# Designing a nanobody against RecX

The target is regulatory protein RecX from Actinomycetes: MTGRDDPQISEKDHGDPAARARQVCLRLLTLAPRTRAQLADGLRKRGIPDEAIHEVLDRFEEVGLIDDAAFARAWVESRHYSRGLAGRALSAELKQRGVAAEEIRAAIDERLDPEAEVAAARRLVERRLAGSRGLPAEQRTRRLAGMLARKGYPPGLAFRVIREAMEAEGEAAFPEDEPSFEEADPDTE

The starting nanobody, numbered sequentially along its chain: QVQLQESGGGLVQAGGSLRLSCAASGTITRRTIMGWYRQAPGKQREWVAGIAIGGLSAYADFVKGRFTISRDNAKNTVFLQMNSLKPEDTAVYYCNRGELYNPGGDAPWGKGTQVTVSS

Predicted structure:
Amino acid sequence: MTGRDDPQISEKDHGDPAARARQVCLRLLTLAPRTRAQLADGLRKRGIPDEAIHEVLDRFEEVGLIDDAAFARAWVESRHYSRGLAGRALSAELKQRGVAAEEIRAAIDERLDPEAEVAAARRLVERRLAGSRGLPAEQRTRRLAGMLARKGYPPGLAFRVIREAMEAEGEAAFPEDEPSFEEADPDTE
Amino acid sequence: QVQLQESGGGLVQAGGSLRLSCAASGTITRRTIMGWYRQAPGKQREWVAGIAIGGLSAYADFVKGRFTISRDNAKNTVFLQMNSLKPEDTAVYYCNRGELYNPGGDAPWGKGTQVTVSS
């Protein structure tokens, strides 16, 4: 047994910082998708010089191994579908991951249809509406609005959707006869 | 949904060779990076090698030229040719993949294939 795997002949000593950067990036990308900023941070923490970082990440971008715009679009679609997140929450998550503001805006504008946003808010409210039925209307509204705010929905949209859902619940509980004809009943009432 | 299936493990004497395969079902894109990992008993899983669709590849330092990763894009299959095997290479070998279109989840693990190198 030789025992001569000397740490001093590490990747840094053998070499090309770009080769080491490629090794690190491939390792990280085989575990999960990464943004350019996430990869740059990982390389910097491993002591790789900025020049090599830019060289390797530019190359990875060129060949499509990283693509922050595609990352953002996929994130918006996935998180809206799976968790019902809307613009502000999606923006916060993408910013935390280092996506540039213009790419965040483009992804949200492209993938989060305003009508789909309203429909998603309605579904979230409808699923929770029965659970607060015994509460005063103000408390129900506050509870539902808080939930929508945490998911990133604008307040105006949230209150409108909640109001409409509570009105529809009241109509379903007490259906009206439709006034469809000229009847004399309005005189007596 | 993508599923991964490793094969090609077995018992081999030191100095011998094995070829591992990882078949992926489902859509594989040019942004997909495939990798091999291994886990010996009582140790943490460690990266062995990775390959992107343009042939760009890299290896962990302990490989020291003994392993070669390759890819057959038509069959959605990645191979790990392992030569000059040592008892230290004994482990369960896993493949994995990165996918830009599922950024919220970790890449799924295969079931693994046992490699045992006897002295």

All structures and outcomes here are a model's predictions, plausible but untested by experiment.

## CDR2 and the tip of CDR3

How would Gly35Glu + Leu56Ser + Tyr101His change the binder's interaction with the target?

Prediction: It would weaken it greatly. Binder Leu56 originally rests against target Arg22 and Phe60, while Gly35 and Tyr101 only graze target Thr30 and Ala74. The mutant has no reliable pose. Serine gives up hydrophobic bulk and glutamate may crowd the interface, but neither can be singled out.

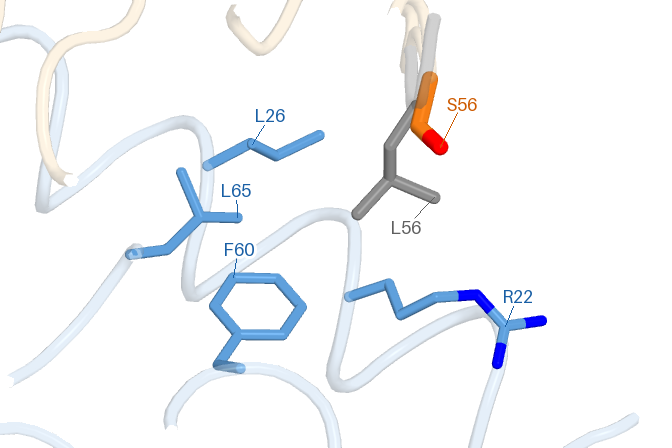
Leu56Ser, overlaid on the earlier pose near target Arg22, Leu26, Phe60 and Leu65, with the old side chain gray, the new one orange and target residues blue. Dashes in these pictures mark polar contacts in a single prediction; the text counts only contacts that most of the models share.

Does the Ala58Trp mutant bind more tightly or more loosely than the running best, still the starting design?

Prediction: Far more loosely. Binder Ala58, in CDR2, sits against Gln23 on a target helix. With tryptophan there, the model cannot place the binder reliably, perhaps because the large ring lacks room.

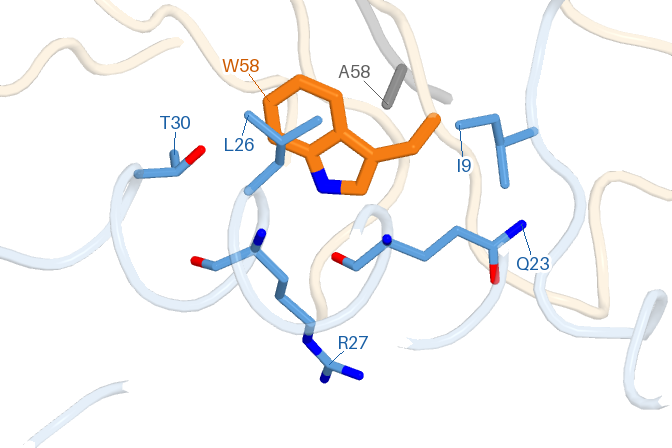
Ala58Trp with target Gln23, Leu26, Arg27 and Thr30.

Is binding diminished in the Gly104Gln mutant?

Prediction: No, it is about the same. In CDR3, binder Gly104 only brushes target Trp75 and Arg79, and glutamine finds no lasting partner. Little seems to depend on this position.

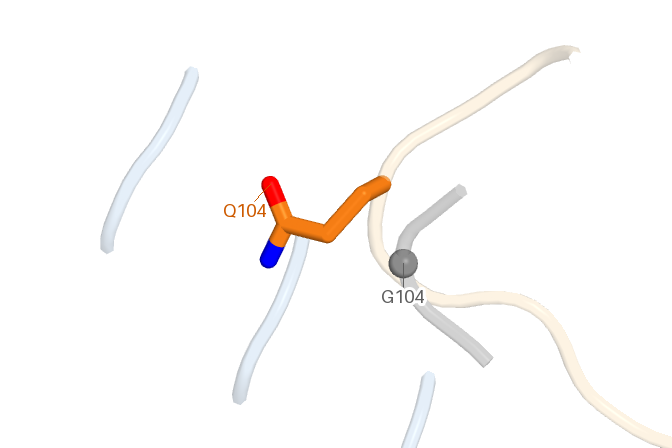
Gly104Gln, with the old binder overlaid on the new pose and no target residue near enough to draw.

Is it true, as a colleague thinks, that Pro103Ala binds more poorly than the running best?

Prediction: No, binding is comparable. Binder Pro103 lies against target Pro33, Phe71, Ala74 and Trp75. Alanine keeps only the aromatic partners, Phe71 and Trp75, so proline's additional contacts appear dispensable.

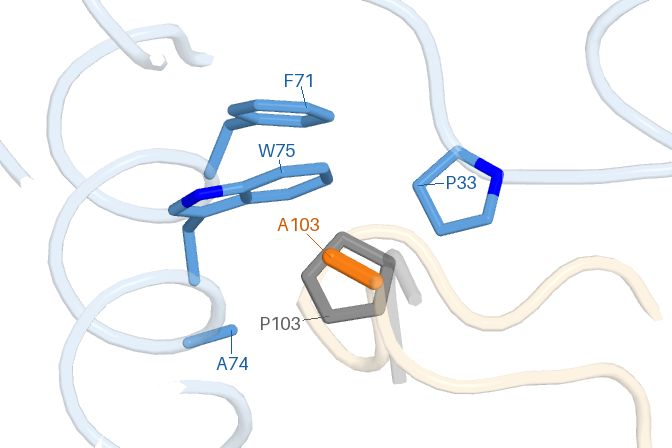
Pro103Ala with target Pro33, Phe71, Ala74 and Trp75.

What would Ala58Thr do to the interaction?

Prediction: It would weaken it. Alanine's contact with target Gln23 gives way to an uncertain pose. Threonine is only modestly larger, but it branches next to the backbone, which a snug site may not accommodate.

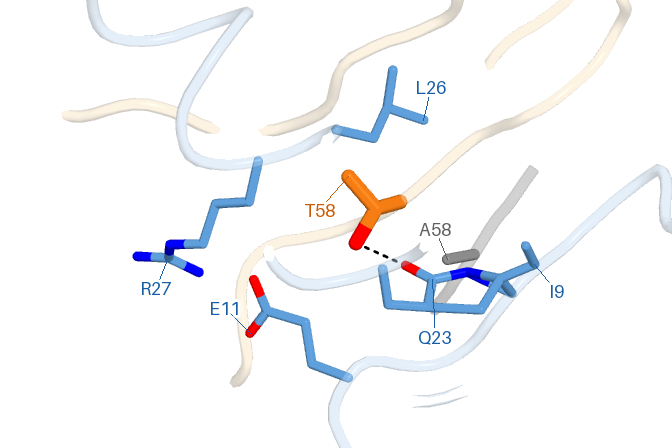
Ala58Thr with target Gln23, Leu26 and Arg27.

Is Ser57Thr + Pro103Asn + Gly104Asn a tighter or a looser binder than the running best?

Prediction: Neither; it binds about as well. The pose shifts, and binder position 57 trades a glancing touch on target Leu26 for a backbone hydrogen bond to Arg22. Asn103 leaves proline's hydrophobic patch and skims target Ser78 and Arg79, Asn104 holds nothing steadily, and binder Tyr101 settles against target Ala74. Gains and losses may cancel.

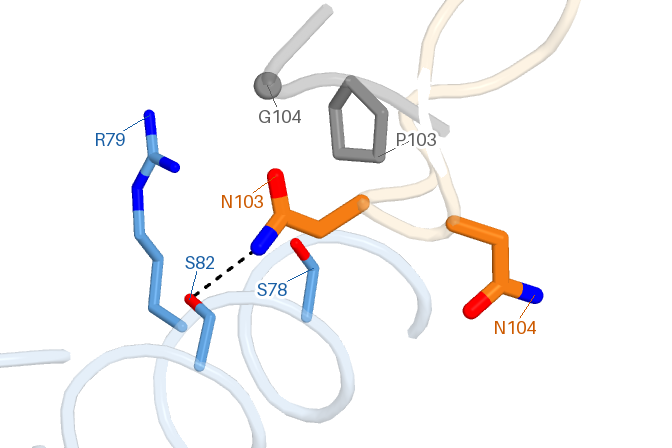
Pro103Asn + Gly104Asn near target Ser78, Arg79 and Ser82, with the old binder overlaid on the new pose.

Does Ile33Ser + Glu99Phe + Ala107Ser diminish binding?

Prediction: Yes, severely. Binder Ile33, in CDR1, nestles among target Leu26, Leu29, Thr30 and Leu65, whereas Glu99 and Ala107 merely graze target Pro33 and Leu31. No dependable pose remains. Losing isoleucine's hydrophobic bulk is the likeliest cause, though this mutant does not isolate it.

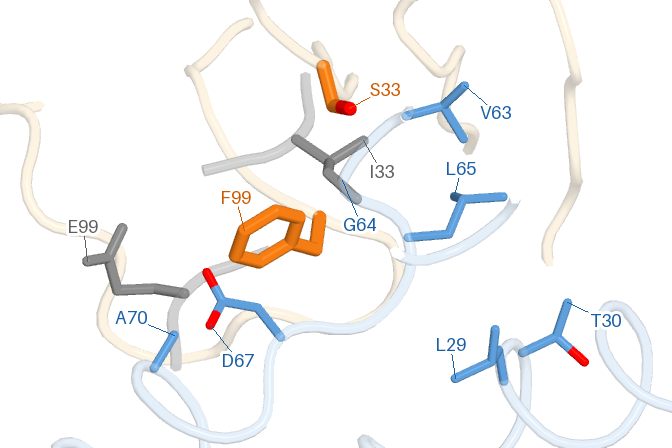
Ile33Ser + Glu99Phe with target Leu29, Thr30, Leu65, Asp67 and Ala70.

Would a colleague be right to expect poorer binding from Ala58Asn?

Prediction: Yes, much poorer. Again the contact with target Gln23 is replaced by an unreliable pose. Aromatic, branched and amide side chains have all fared worse than alanine here, which suggests a limit on size.

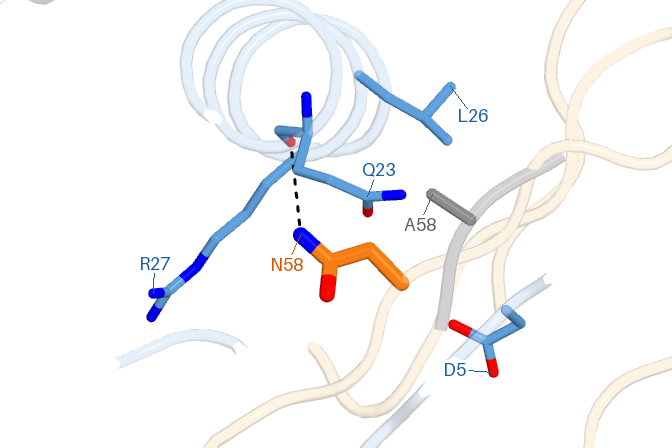
Ala58Asn with target Gln23, Leu26 and Arg27.

## The loops around target Leu26 and Pro33

How would Leu56Ile change the interaction?

Prediction: It would strengthen it, and this mutant becomes the running best. Binder position 56 keeps target Phe60 but exchanges Arg22 for Leu26. As the pose shifts, binder Leu100 meets target Leu29 and Leu65, and framework Tyr37 leans on target Thr30. Moving the side chain's branch point apparently improves the hydrophobic fit well beyond the changed residue.

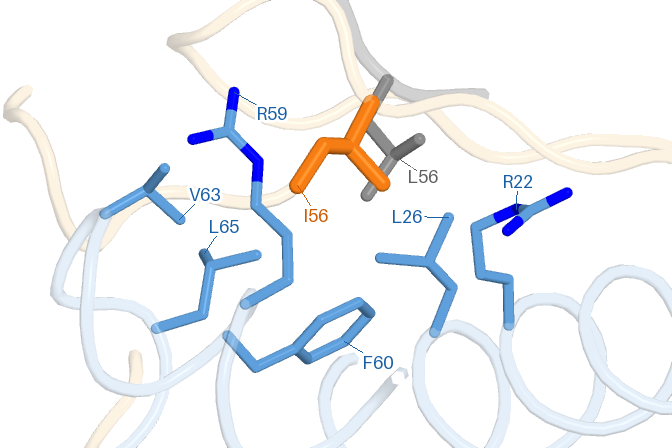
Leu56Ile with target Arg22, Leu26, Phe60 and Leu65.

Does Tyr101Lys tighten or loosen binding relative to this new running best?

Prediction: Neither; it binds about as well. Binder Tyr101 now lies against target Pro33 and Ala70, but lysine finds no stable partner, and the shifted pose takes binder Leu100 off target Leu29 and Leu65. Possibly in compensation, binder Tyr37 reaches target Leu31 and hydrogen-bonds to the Arg27 backbone, while binder Gly98 bonds backbone to backbone with target Thr30.

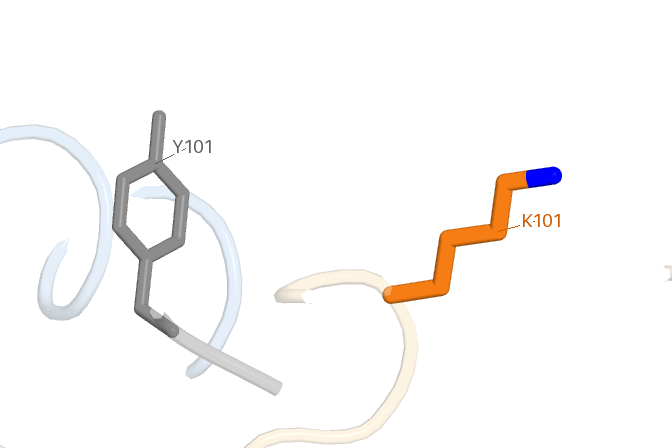
Tyr101Lys, with the old binder overlaid on the new pose and no target residue in range.

Is binding diminished by Arg31Ala + Gly50Val + Pro103Asn?

Prediction: Yes, it is diminished. Alanine removes binder Arg31's salt bridge to target Asp67, and Asn103 loses proline's faint touch on target Ser78. Val50 presses on target Leu26, which glycine only grazed, but the pose moves and binder Tyr37 no longer rests on target Thr30. Either the lost charge pair or valine's bulk could be responsible.

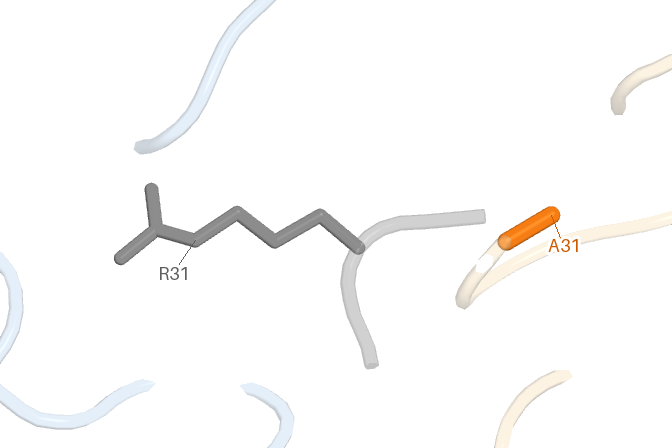
Arg31Ala, with the old binder overlaid on the new pose and no target residue close enough to show.

Is it true that Tyr59Phe + Glu99Asp + Leu100Phe binds more poorly than the running best?

Prediction: No, binding is comparable. Binder position 59 keeps its hydrogen bond to target Gln23, made through the backbone and so needing no hydroxyl. Asp99 loses a slight contact with target Pro33, and Phe100 brushes that proline in place of leucine's partners, Leu29 and Leu65. In the altered pose, binder Tyr37 gains target Leu31, perhaps offsetting the loss.

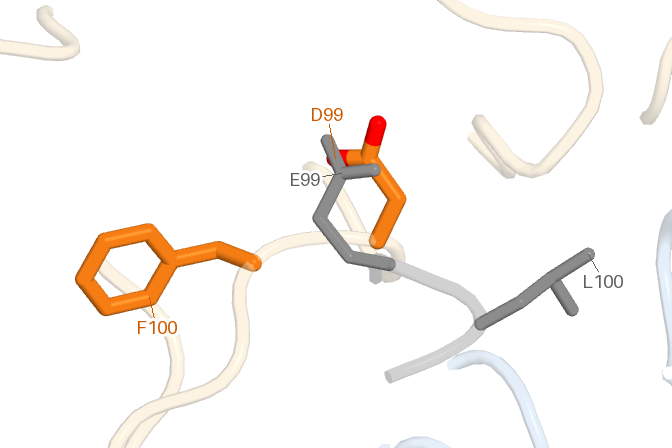
Leu100Phe + Glu99Asp, with the old binder overlaid on the new pose and no target residue nearby.

How would Gly50Arg + Ile56Leu + Asn102His affect the interaction?

Prediction: It would weaken it greatly. Binder Gly50 lies just beside target Leu26, Ile56 contacts Leu26 and Phe60, and Asn102 has no steady partner. The mutant cannot be placed with confidence. Leu56 allowed a defined pose in the starting design, so suspicion falls on the long, charged arginine beside a hydrophobic surface.

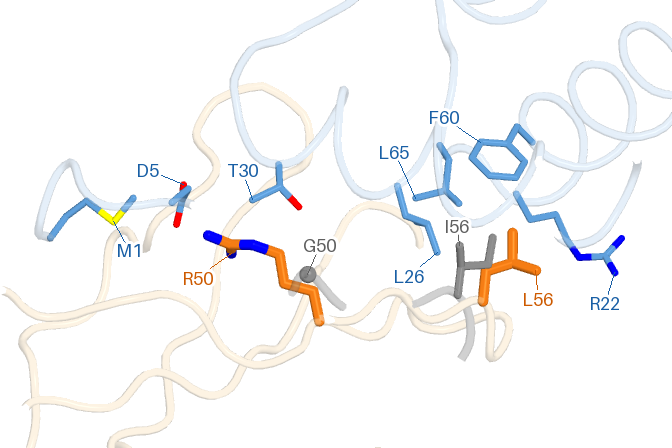
Ile56Leu + Gly50Arg with target Arg22, Leu26, Thr30, Phe60 and Leu65.

## CDR1 and the faces of CDR2 and CDR3

Does Ile33Gln bind more tightly or more loosely than the running best?

Prediction: More loosely. Isoleucine fits against target Leu26, Leu29 and Leu65, whereas glutamine only skims Leu26, Leu29 and Thr30. The pose shifts, and binder Arg30 loses its hydrogen bond to the backbone of target Val63. Like the earlier serine mutant, this suggests that the leucine patch needs a nonpolar partner.

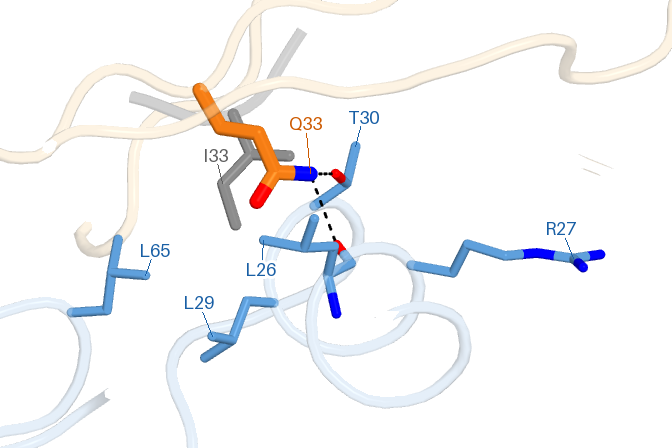
Ile33Gln with target Leu26, Leu29, Thr30 and Leu65.

Is binding diminished in Arg30Glu + Tyr59Asp + Tyr101Phe?

Prediction: No, it is enhanced, and all three changes are carried forward. Binder Glu30 gives up arginine's bond to target Val63, while Asp59 retains the backbone bond to target Gln23. In a shifted pose, Phe101 lies along target Leu65, Ile66, Asp67, Ala70 and Phe71, where tyrosine reached Pro33 and Ala70. Binder Asp61 gains a hydrogen bond to target Gln23, and binder Pro103 meets target Trp75. A ring without a hydroxyl may bury more easily, but no change earns the credit alone.

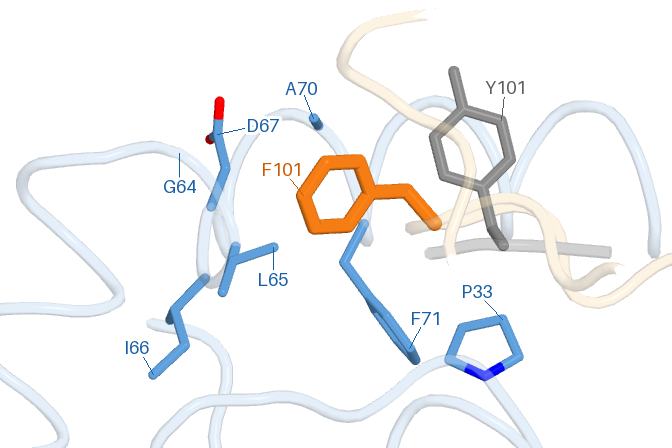
Tyr101Phe with target Pro33, Leu65, Ile66, Asp67, Ala70 and Phe71.

Is a colleague right that Gly50Ala + Pro103Phe + Asp106Arg binds more poorly than the running best?

Prediction: No, it binds more strongly and becomes the running best. Binder Phe103 keeps proline's contacts with target Ala74, Trp75 and Ser78 and adds Pro33 and Phe71. Where aspartate only grazed target Leu31, Arg106 lies against it and hydrogen-bonds to the Thr30 backbone. Ala50 lightly touches target Thr30 as well as Leu26. Binder Tyr37 switches from leaning on target Thr30 to hydrogen-bonding with it, and Phe101 loses target Leu65. Broader CDR3 coverage plausibly explains the gain, though the changes are not tested separately.

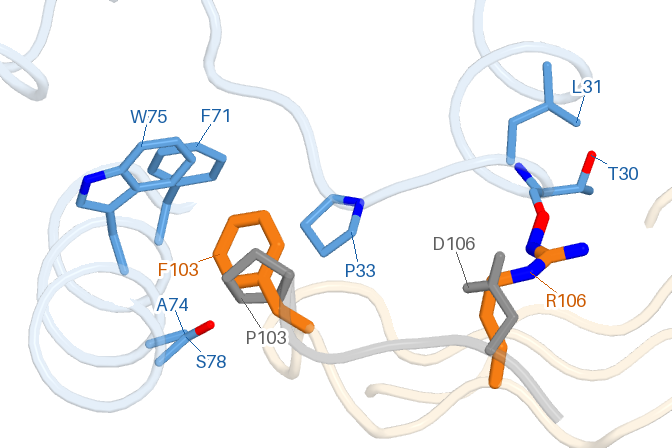
Pro103Phe + Asp106Arg with target Thr30, Leu31, Pro33, Phe71, Ala74, Trp75 and Ser78.

How would Ile53Ser change the interaction?

Prediction: It likely wouldn't change it, so the running best stands. Binder Ile53, in CDR2, has no lasting target contact, and serine only brushes target Val63 and Leu65. Removing a hydrophobic side chain seems to cost little when it is not engaged.

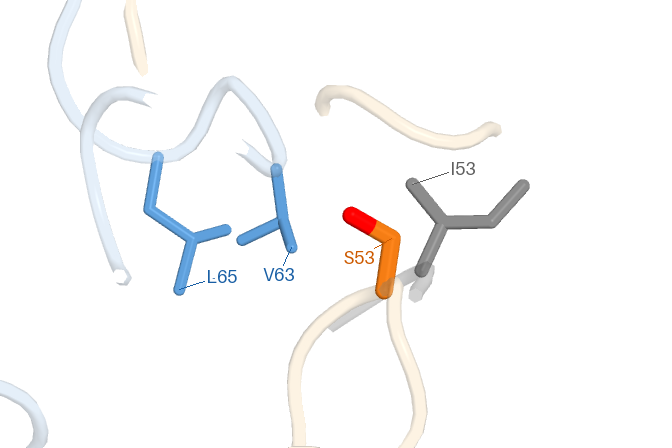
Ile53Ser with target Val63 and Leu65.

## What RecX wants from a binder

The best design carries Arg30Glu + Gly50Ala + Leu56Ile + Tyr59Asp + Tyr101Phe + Pro103Phe + Asp106Arg. It has a confidently modelled interface and is predicted to bind far better than the start.

Its sequence is: QVQLQESGGGLVQAGGSLRLSCAASGTITERTIMGWYRQAPGKQREWVAAIAIGGISADADFVKGRFTISRDNAKNTVFLQMNSLKPEDTAVYYCNRGELFNFGGRAPWGKGTQVTVSS

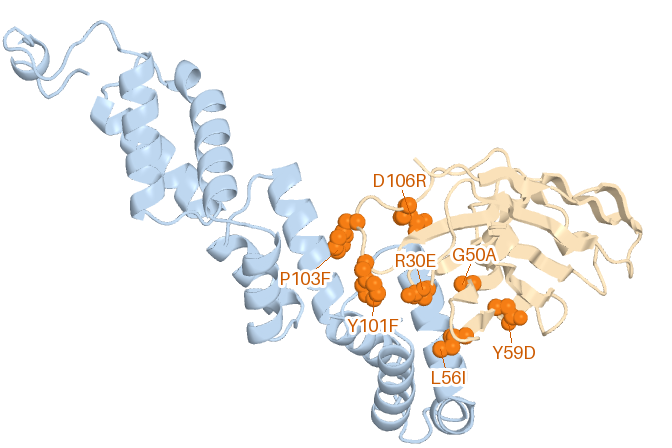
The final complex, with the target pale blue, the binder pale orange and side chains that differ from the start as orange spheres.

The predictions favor nonpolar cover for the target's Leu26, Leu29, Phe60 and Leu65, supplied by binder Ile33, Ala52, Ile56 and Leu100. They also favor a design with phenylalanines at binder positions 101 and 103, facing the surface around target Phe71 and Trp75, although both arrive alongside other changes and both positions tolerate nonaromatic residues.

Around these patches, binder Tyr37 and Arg106 hydrogen-bond to target Thr30, binder Asp61 and the backbone of Asp59 bond to target Gln23, and binder Trp47 rests against target Gln23 and Arg27. Binder positions 53 and 104 appear permissive.

The predictions argue for keeping alanine at binder position 58 and, more tentatively, a small residue at 50. Above all, they advise against added bulk at 58 and polar side chains at 33.